# Substitutions in a helical minibinder against the mini-circle protein

The binding site on the mini-circle protein posed a problem of mixed chemistry. Its largely helical surface placed aromatic and aliphatic side chains among charged and polar ones, so a binder had to cover the nonpolar patches without stripping neighbouring polar groups of their partners.

Target sequence: MIDTETYLRFCDEALLGMRDLVLDLGDDLANTRPDIPGANSPFAILTHCLGVVARWASTVNLGQIVPRDREAEFLAVGAVTDLAADVDRMRTSLRGWVARTNPQAPPVNPTTGRQDWYATTQGGVLFHVYEELSQHRGHMEVTRDLLLAQARGES

Starting minibinder, 80 residues: MSDEEILQKIREIIREAAREEELPEAMYVASALYAIYGMVRPKGPEIVKPLIEAYIKRRKLSESILEIAERVSRLLLGEE

Predicted starting complex, target first:
């Protein structure tokens, strides 16, 4: 089983990287969608990441219901400083949830209608959380590059 | 190939080739390539390939991460 502090460092690297990215973009660009059908703004992507962390690490693993509106996450707009504060609060919550995780135990509140191989244990669920964070970190880097090029008029 | 199959093959590439200290960068780079692919795949490989190549060039990746990036690129472009 992965060491708790090592796991949290990996998650922090992804979360803080995205937090710093949206702070660097500023309110206008971070709330802009690239000119590609279906693309999401950096603000919405990071908001979605926070929803993912809470759903899997708390609700699914530990049975603690955290209200979530997935569609609202992708419509989220706001001040990047408020989102950065939300990230920092989520990192504290995640540390608490991971400290209470039994990696070999099944999730307390498993997902319905489907059983993914990672969701049979609480450790597997935490790995899924990291997969989602790292995937969206890479997604956001590309999104940032597109937005900066579009803002400069590059094509 | 379904998106689930693509993602599973990407996981396999990373598991086989990434050293533990390189895991975050390998994940970020592979995910960026997958994001490029997903955003523009309806336009075809002639549009996807130059964007992937430009991304890899900009990152100036270490030799080990570059090998992973090239394997993932071939998978996404159907060249494997």
């Amino acid at each position: 089983m992965i060491d708790t502090e090592t796991y949290l460092r990996f998650c922090d690297e992804a979360l803080l990287g995205m937090r710093d990215l949206v702070l660097d973009l500023g309110d206008d660009l971070a709330n802009t969608r690239p000119d590609i059908p279906g693309a999401n703004s950096p603000f919405a992507i990071l908001t979605h990441c926070l929803g993912v962390v809470a759903r899997w690490a708390s609700t699914v693993n530990l049975g603690q219901i955290v209200p979530r509106d997935r569609e609202a996450e992708f419509l989220a707009v706001g001040a990047v400083t408020d989102l950065a504060a939300d990230v920092d609060r989520m990192r504290t919550s995640l540390r608490g949830w991971v400290a209470r995780t039994n990696p070999q135990a099944p999730p307390v509140n498993p997902t319905t209608g489907r059983q993914d191989w990672y969701a049979t244990t609480q450790g597997g669920v935490l790995f899924h959380v990291y997969e989602e964070l790292s995937q969206h970190r890479g997604h956001m880097e590309v999104t940032r590059d597109l937005l900066l090029a579009q803002a400069r008029g590059e094509s | 190939m379904s998106d689930e199959e693509i993602l599973q093959k990407i996981r396999e590439i990373i598991r086989e080739a990434a050293r533990e200290e390189e895991l975050p960068e390998a994940m970020y780079v592979a995910s960026a390539l997958y994001a490029i692919y997903g955003m523009v795949r309806p336009k075809g490989p002639e549009i996807v390939k130059p964007l992937i190549e430009a991304y890899i060039k900009r990152r100036k990746l270490s030799e080990s991460i570059l090998e992973i990036a090239e394997r993932v690129s071939r998978l996404l472009l159907g060249e494997e």

Every structure and outcome here reflects a computed view of the interface, not a laboratory measurement.

In the starting model, binder helix 2 lay along the target, while helices 1 and 3 supplied salt bridges. Each mutant was made from the best design so far and compared with it.

## Mutant 1: p.Leu23Ile and p.Ala32Ile

Against the starting design, the mutant with p.Leu23Ile and p.Ala32Ile was predicted to bind far more weakly. In binder helix 2, Leu23 had rested on target Phe10 and Ala32 on target Gly138. The mutant could not be placed reliably, leaving its contacts unknown. Glycine lets a partner helix approach closely, so a branched isoleucine opposite it may have caused crowding. Neither substitution was kept.

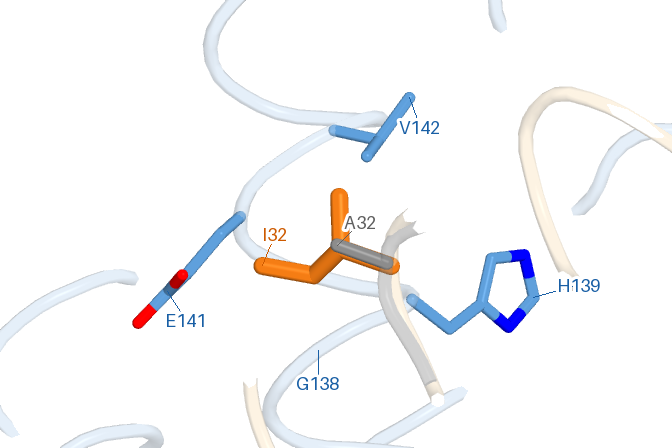
Binder p.Ala32Ile, superposed on the earlier pose near target Gly138 and Val142, with the old side chain gray, the new one orange and target residues blue. Throughout, dashed lines are the polar contacts of just the one model drawn; some don't hold up in repeat predictions, and the text doesn't count them.

## Mutant 2: p.Pro24Trp and p.Ala35Thr

Calculations indicated that p.Pro24Trp with p.Ala35Thr strongly disfavored complex formation, and the pair was dropped. Binder Pro24 had touched target Phe10 and Glu13, while Ala35, further along helix 2, had met target His139. No dependable complex emerged. Both substitutions enlarged compact residues, which may have held the helix away from the surface.

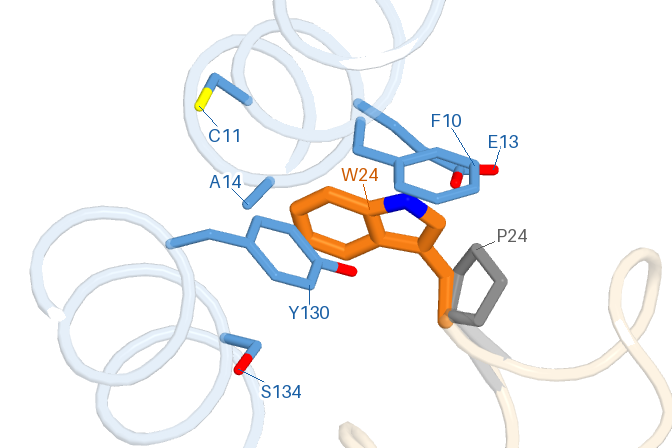
Binder p.Pro24Trp, superposed on the earlier pose near target Phe10, Glu13 and Tyr130.

## Mutant 3: p.Leu7Lys and p.Met27Phe

With p.Leu7Lys and p.Met27Phe, predicted binding deteriorated sharply. Binder Leu7, in helix 1, had made no lasting target contact, whereas Met27, in helix 2, had lain against target Tyr130, Glu131 and Ser134. The mutant's placement was uncertain, so contacts could not show whether the added charge, the rigid ring or their combination was responsible. The starting design was retained.

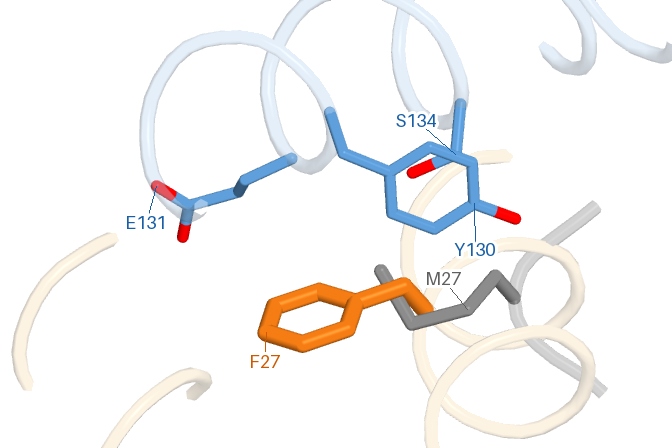
Binder p.Met27Phe beside target Tyr130, Glu131 and Ser134.

## Mutant 4: p.Leu23Tyr and p.Pro24Lys

The mutant carrying p.Leu23Tyr and p.Pro24Lys was expected to bind far worse and was set aside. Binder Leu23 and Pro24 had jointly covered target Phe10, and no clear binding mode survived their replacement. A bulky phenol and a charged lysine plausibly suited that ring less well than two aliphatic residues, even with target Glu13 nearby as a possible partner for the lysine.

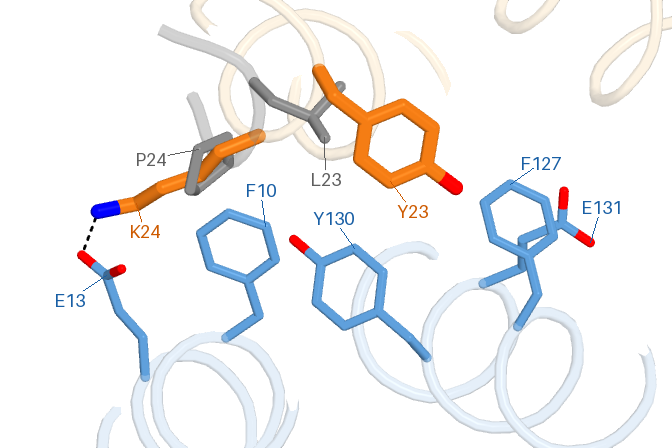
Binder p.Leu23Tyr and p.Pro24Lys near target Phe10, Glu13 and Phe127.

## Mutant 5: p.Ala32Met and p.Ile36Phe

Modelled binding was severely impaired by p.Ala32Met with p.Ile36Phe, and neither was adopted. Binder Ala32 and Ile36, one helical turn apart, had met target Gly138 and Val142, respectively. The new contacts were unresolved, but enlarging both residues may have prevented the two helices from lying close together.

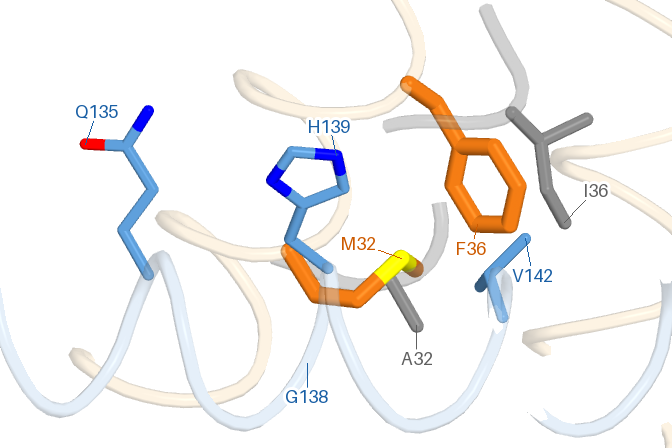
Binder p.Ala32Met and p.Ile36Phe near target Gly138, His139 and Val142.

## Mutant 6: p.Glu4Ser and p.Arg11Lys

Assessed against the target, p.Glu4Ser with p.Arg11Lys gave a large loss in computed affinity. In binder helix 1, Glu4 had formed a salt bridge with target Arg114, and Arg11 another with target Glu131. Serine removed one charge, while lysine kept the other in a different geometry. Without a trustworthy model of the complex, the loss could not be traced to either bridge. The pair was discarded.

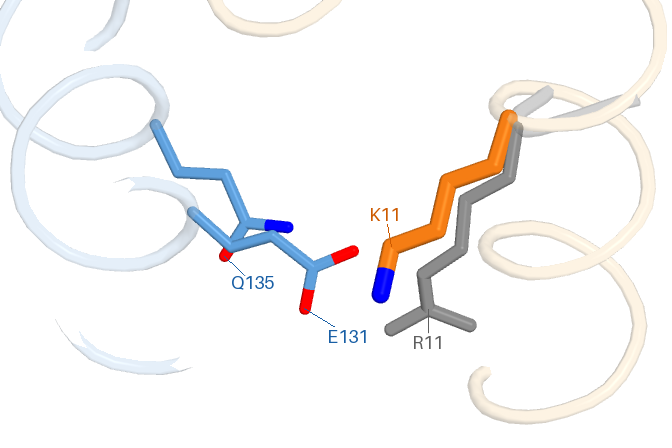
Binder p.Arg11Lys, superposed on the earlier pose near target Glu131 and Gln135.

## Mutant 7: p.Met27Gln and p.Ala35Ile

Relative to the best design so far, the mutant with p.Met27Gln and p.Ala35Ile was predicted to bind much more weakly and was not kept. Its orientation on the target was undefined. A polar amide may have replaced binder Met27 poorly beside target Tyr130, or isoleucine may have been too bulky where binder Ala35 had met target His139.

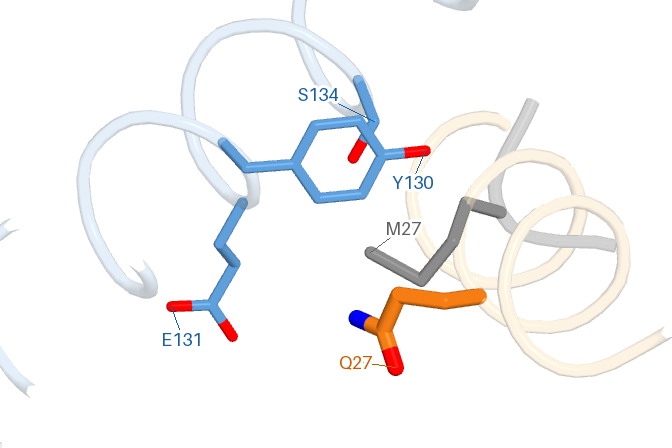
Binder p.Met27Gln beside target Tyr130, Glu131 and Ser134.

## Mutant 8: p.Glu4Asp and p.Arg58Tyr

Calculations indicated that p.Glu4Asp with p.Arg58Tyr disfavored complex formation. Aspartate shortened the binder side chain that had reached target Arg114, and tyrosine removed the helix 3 charge that had paired with target Asp145. Poorer electrostatic pairing was a possible cause, although the mutant yielded no reliable structure to confirm it. The starting design stayed in place.

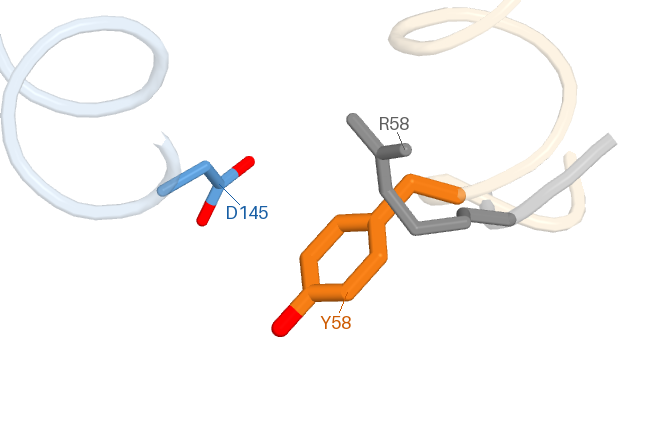
Binder p.Arg58Tyr with target Asp145.

## Mutant 9: p.Pro24Asn and p.Ala32Ser

With p.Pro24Asn and p.Ala32Ser, expected binding deteriorated greatly, and both were rejected. The substitutions put polar groups where binder Pro24 had met target Phe10 and binder Ala32 had met target Gly138. No settled arrangement was found. Burying an amide or hydroxyl without a hydrogen-bond partner is costly, which may have mattered despite the modest changes in size.

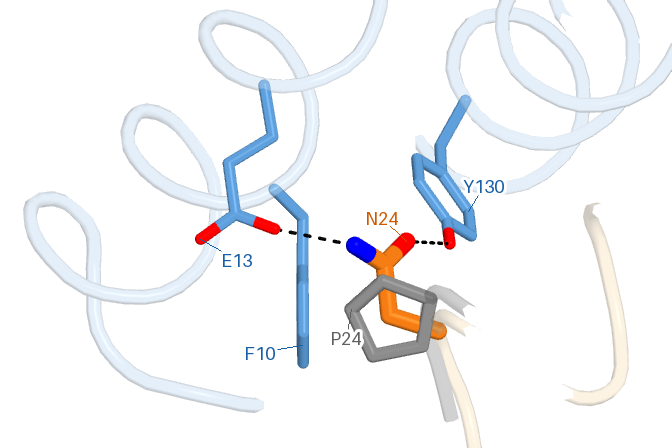
Binder p.Pro24Asn near target Phe10, Glu13 and Tyr130.

## Mutant 10: p.Ala32Gln and p.Ile36Tyr

The mutant carrying p.Ala32Gln and p.Ile36Tyr was predicted to bind far worse and was abandoned. Larger, more polar side chains replaced those facing target Gly138 and Val142, and their contacts could not be established. Isoleucine, methionine, serine and glutamine at binder position 32 had now all accompanied large losses. This suggested a need for a small nonpolar residue, although each had come with a second substitution.

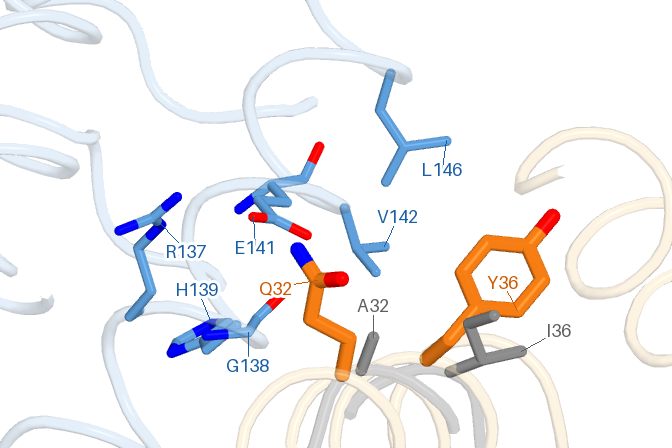
Binder p.Ala32Gln and p.Ile36Tyr, superposed on the earlier pose near target Gly138, Val142 and Leu146.

## Mutant 11: p.Met27Phe and p.Ile52Leu

Computed binding was heavily impaired by p.Met27Phe with p.Ile52Leu, so the starting design remained. Binder Ile52, in helix 3, had no persistent target contact, and the model was too uncertain to show whether Phe27 inherited methionine's contacts with target Tyr130, Glu131 and Ser134. The contacts therefore left this loss unexplained.

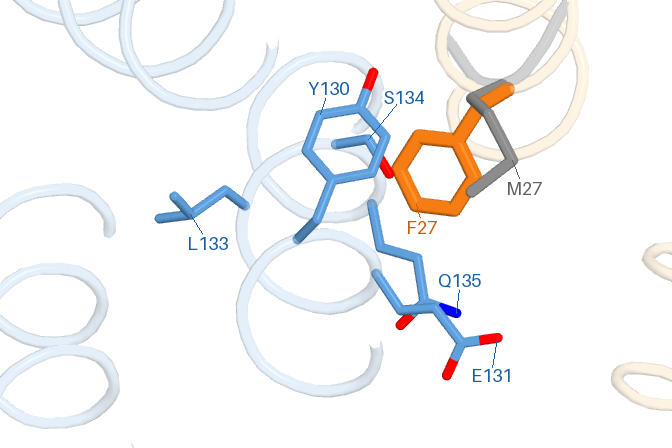
Binder p.Met27Phe, superposed on the earlier pose near target Tyr130, Glu131 and Ser134.

## Mutant 12: p.Leu7Tyr and p.Arg11Ala

Assessed against the target, p.Leu7Tyr with p.Arg11Ala gave a loss in predicted affinity and was not carried forward. Alanine could not reproduce the salt bridge from binder Arg11 to target Glu131, while tyrosine added bulk one turn away on helix 1. Either change might have contributed, but the bound geometry remained in doubt.

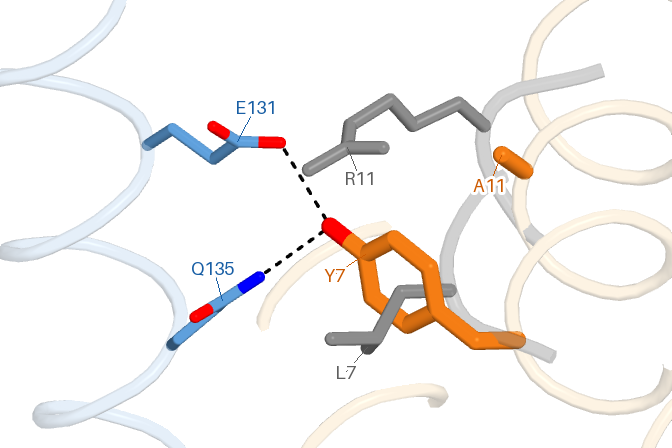
Binder p.Leu7Tyr and p.Arg11Ala with target Glu131 and Gln135.

## Mutant 13: p.Arg11His and p.Met27Phe

Compared with the best design so far, the mutant with p.Arg11His and p.Met27Phe was predicted to bind far more tightly, and both substitutions were carried forward. Binder His11 made no stable target contact, giving up arginine's salt bridge to target Glu131. Binder Phe27 lay against target Tyr130 and Glu131 and also reached target Phe127.

The binder shifted as well. Its Pro24 gained contact with target Ile2 and a backbone hydrogen bond to target Tyr130, which binder Tyr28 now also touched. Binder Glu4, Ser31 and Ala32 lost their respective interactions with target Arg114, Gln135 and Gly138.

Aromatic packing plausibly outweighed the lost salt bridges. However, p.Met27Phe had accompanied large losses in mutants 3 and 11, so any benefit apparently depended on its companion substitution. Replacing binder Arg11 may have permitted a position that suited the ring.

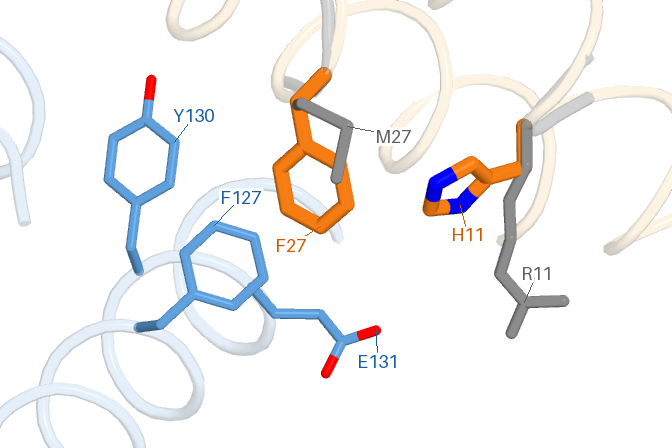
Binder p.Arg11His and p.Met27Phe with target Phe127, Tyr130 and Glu131, the earlier binder superposed on the mutant's pose.

## Mutant 14: p.Glu20Val and p.Ser31Gly

Calculations indicated that p.Glu20Val with p.Ser31Gly strongly favored complex formation, making this the best design so far. In binder helix 2, Glu20 had lacked a consistent target partner, whereas Val20 packed against target Ile2 and Phe10. Binder Ser31 had only grazed target Ser134 and Gln135, and Gly31 similarly brushed target Gln135, Gly138 and His139.

The binder moved again. Its Leu7 met target Gln135, and its His11 touched and hydrogen-bonded to target Glu131, while the contacts recently gained by binder Pro24 and Tyr28 disappeared. Valine probably covered the nonpolar patch better than a carboxylate could, and glycine may have eased the approach of the helices, but their contributions were not separated.

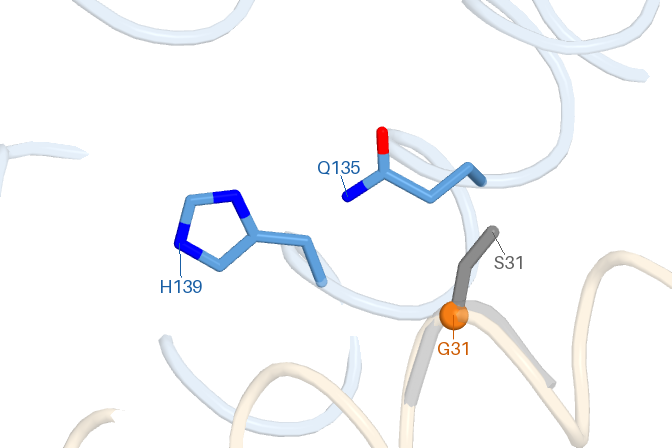
Binder p.Ser31Gly near target Gln135 and His139, the earlier binder superposed on the mutant's pose.

## Mutant 15: p.Phe27Met and p.Tyr28Arg

With p.Phe27Met and p.Tyr28Arg, predicted binding deteriorated steeply, and mutant 14 was retained. Methionine at binder position 27 still touched target Tyr130, Glu131 and Ser134 but no longer reached Phe127. Binder Tyr28 had hydrogen-bonded to target Glu13 and the Ala14 backbone while lying against target Ala14, Ser134 and Arg137. Arginine formed a salt bridge with target Glu13 and still met Arg137, but lost the other interactions. Binder Val20 also parted from target Ile2. The new salt bridge apparently did not compensate for removing two aromatic rings.

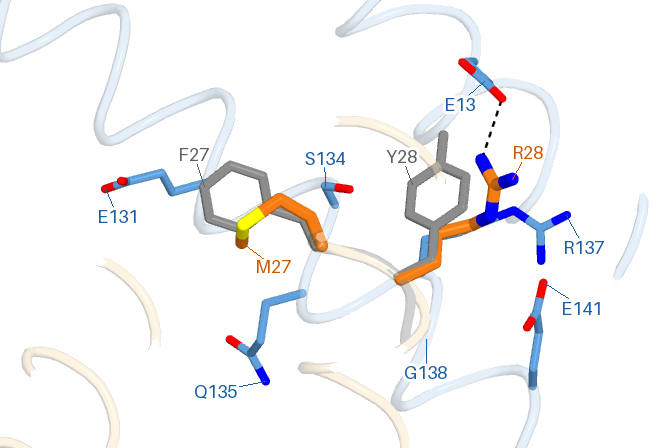
Binder p.Phe27Met and p.Tyr28Arg near target Glu13, Glu131, Ser134 and Arg137.

## Mutant 16: p.Gln8Arg and p.Ile56Met

The mutant carrying p.Gln8Arg and p.Ile56Met was expected to bind about as well as mutant 14 and did not replace it. In binder helix 1, Arg8 leaned on target Trp117, where Gln8 had made no regular contact. Binder position 56, in helix 3, had no steady target partner with either side chain. Arginine can interact favorably with an indole ring, but this contact with a target loop brought no evident net benefit.

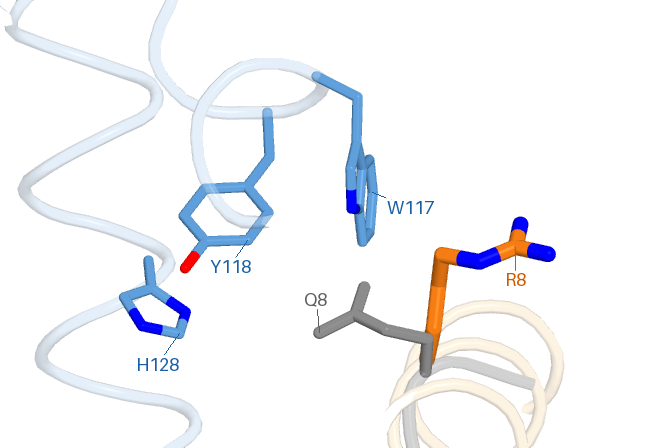
Binder p.Gln8Arg near target Trp117, Tyr118 and His128.

## Final design and the preferences of the site

The best design overall was mutant 14, which carried p.Arg11His, p.Glu20Val, p.Met27Phe and p.Ser31Gly. Its interface was modelled with confidence, and it was predicted to bind far better than the starting design.

Final sequence: MSDEEILQKIHEIIREAARVEELPEAFYVAGALYAIYGMVRPKGPEIVKPLIEAYIKRRKLSESILEIAERVSRLLLGEE

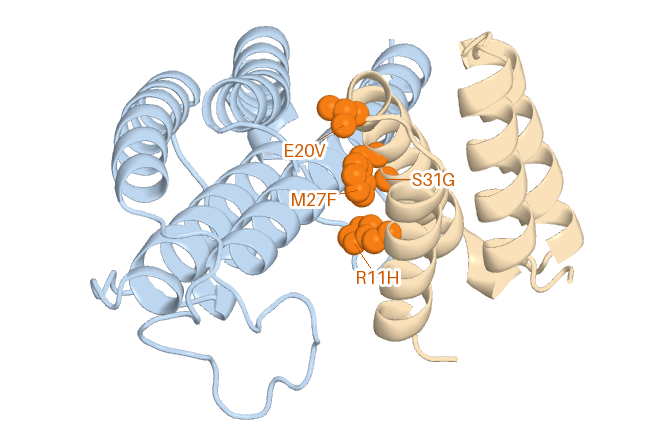
The final complex, with the target pale blue, the binder pale orange and side chains differing from the start as orange spheres.

The predictions favored an interface carried by binder helix 2. Nonpolar Val20, Leu23 and Pro24 surrounded target Phe10. Aromatic binder Phe27 met target Phe127 and Tyr130, and binder Tyr28 combined ring packing with hydrogen bonds to target Glu13 and Ala14. Small binder residues Gly31, Ala32 and Ala35 faced target Gly138 and His139, followed by hydrophobic binder Ile36 and Met39 over target Val142. Helix 1 gave support, with binder His11 and Arg15 engaging target Glu131, and Arg15 also resting on target Trp117 and Phe127.

The predictions disfavored mutants with bulkier or more polar residues at binder positions 24, 32, 35 and 36, with replacements for Leu23, or with both rings removed at positions 27 and 28. Because substitutions came in pairs, these single-position preferences remained inferences. Overall, the predictions favored close nonpolar and aromatic fit over preserving the starting salt bridges.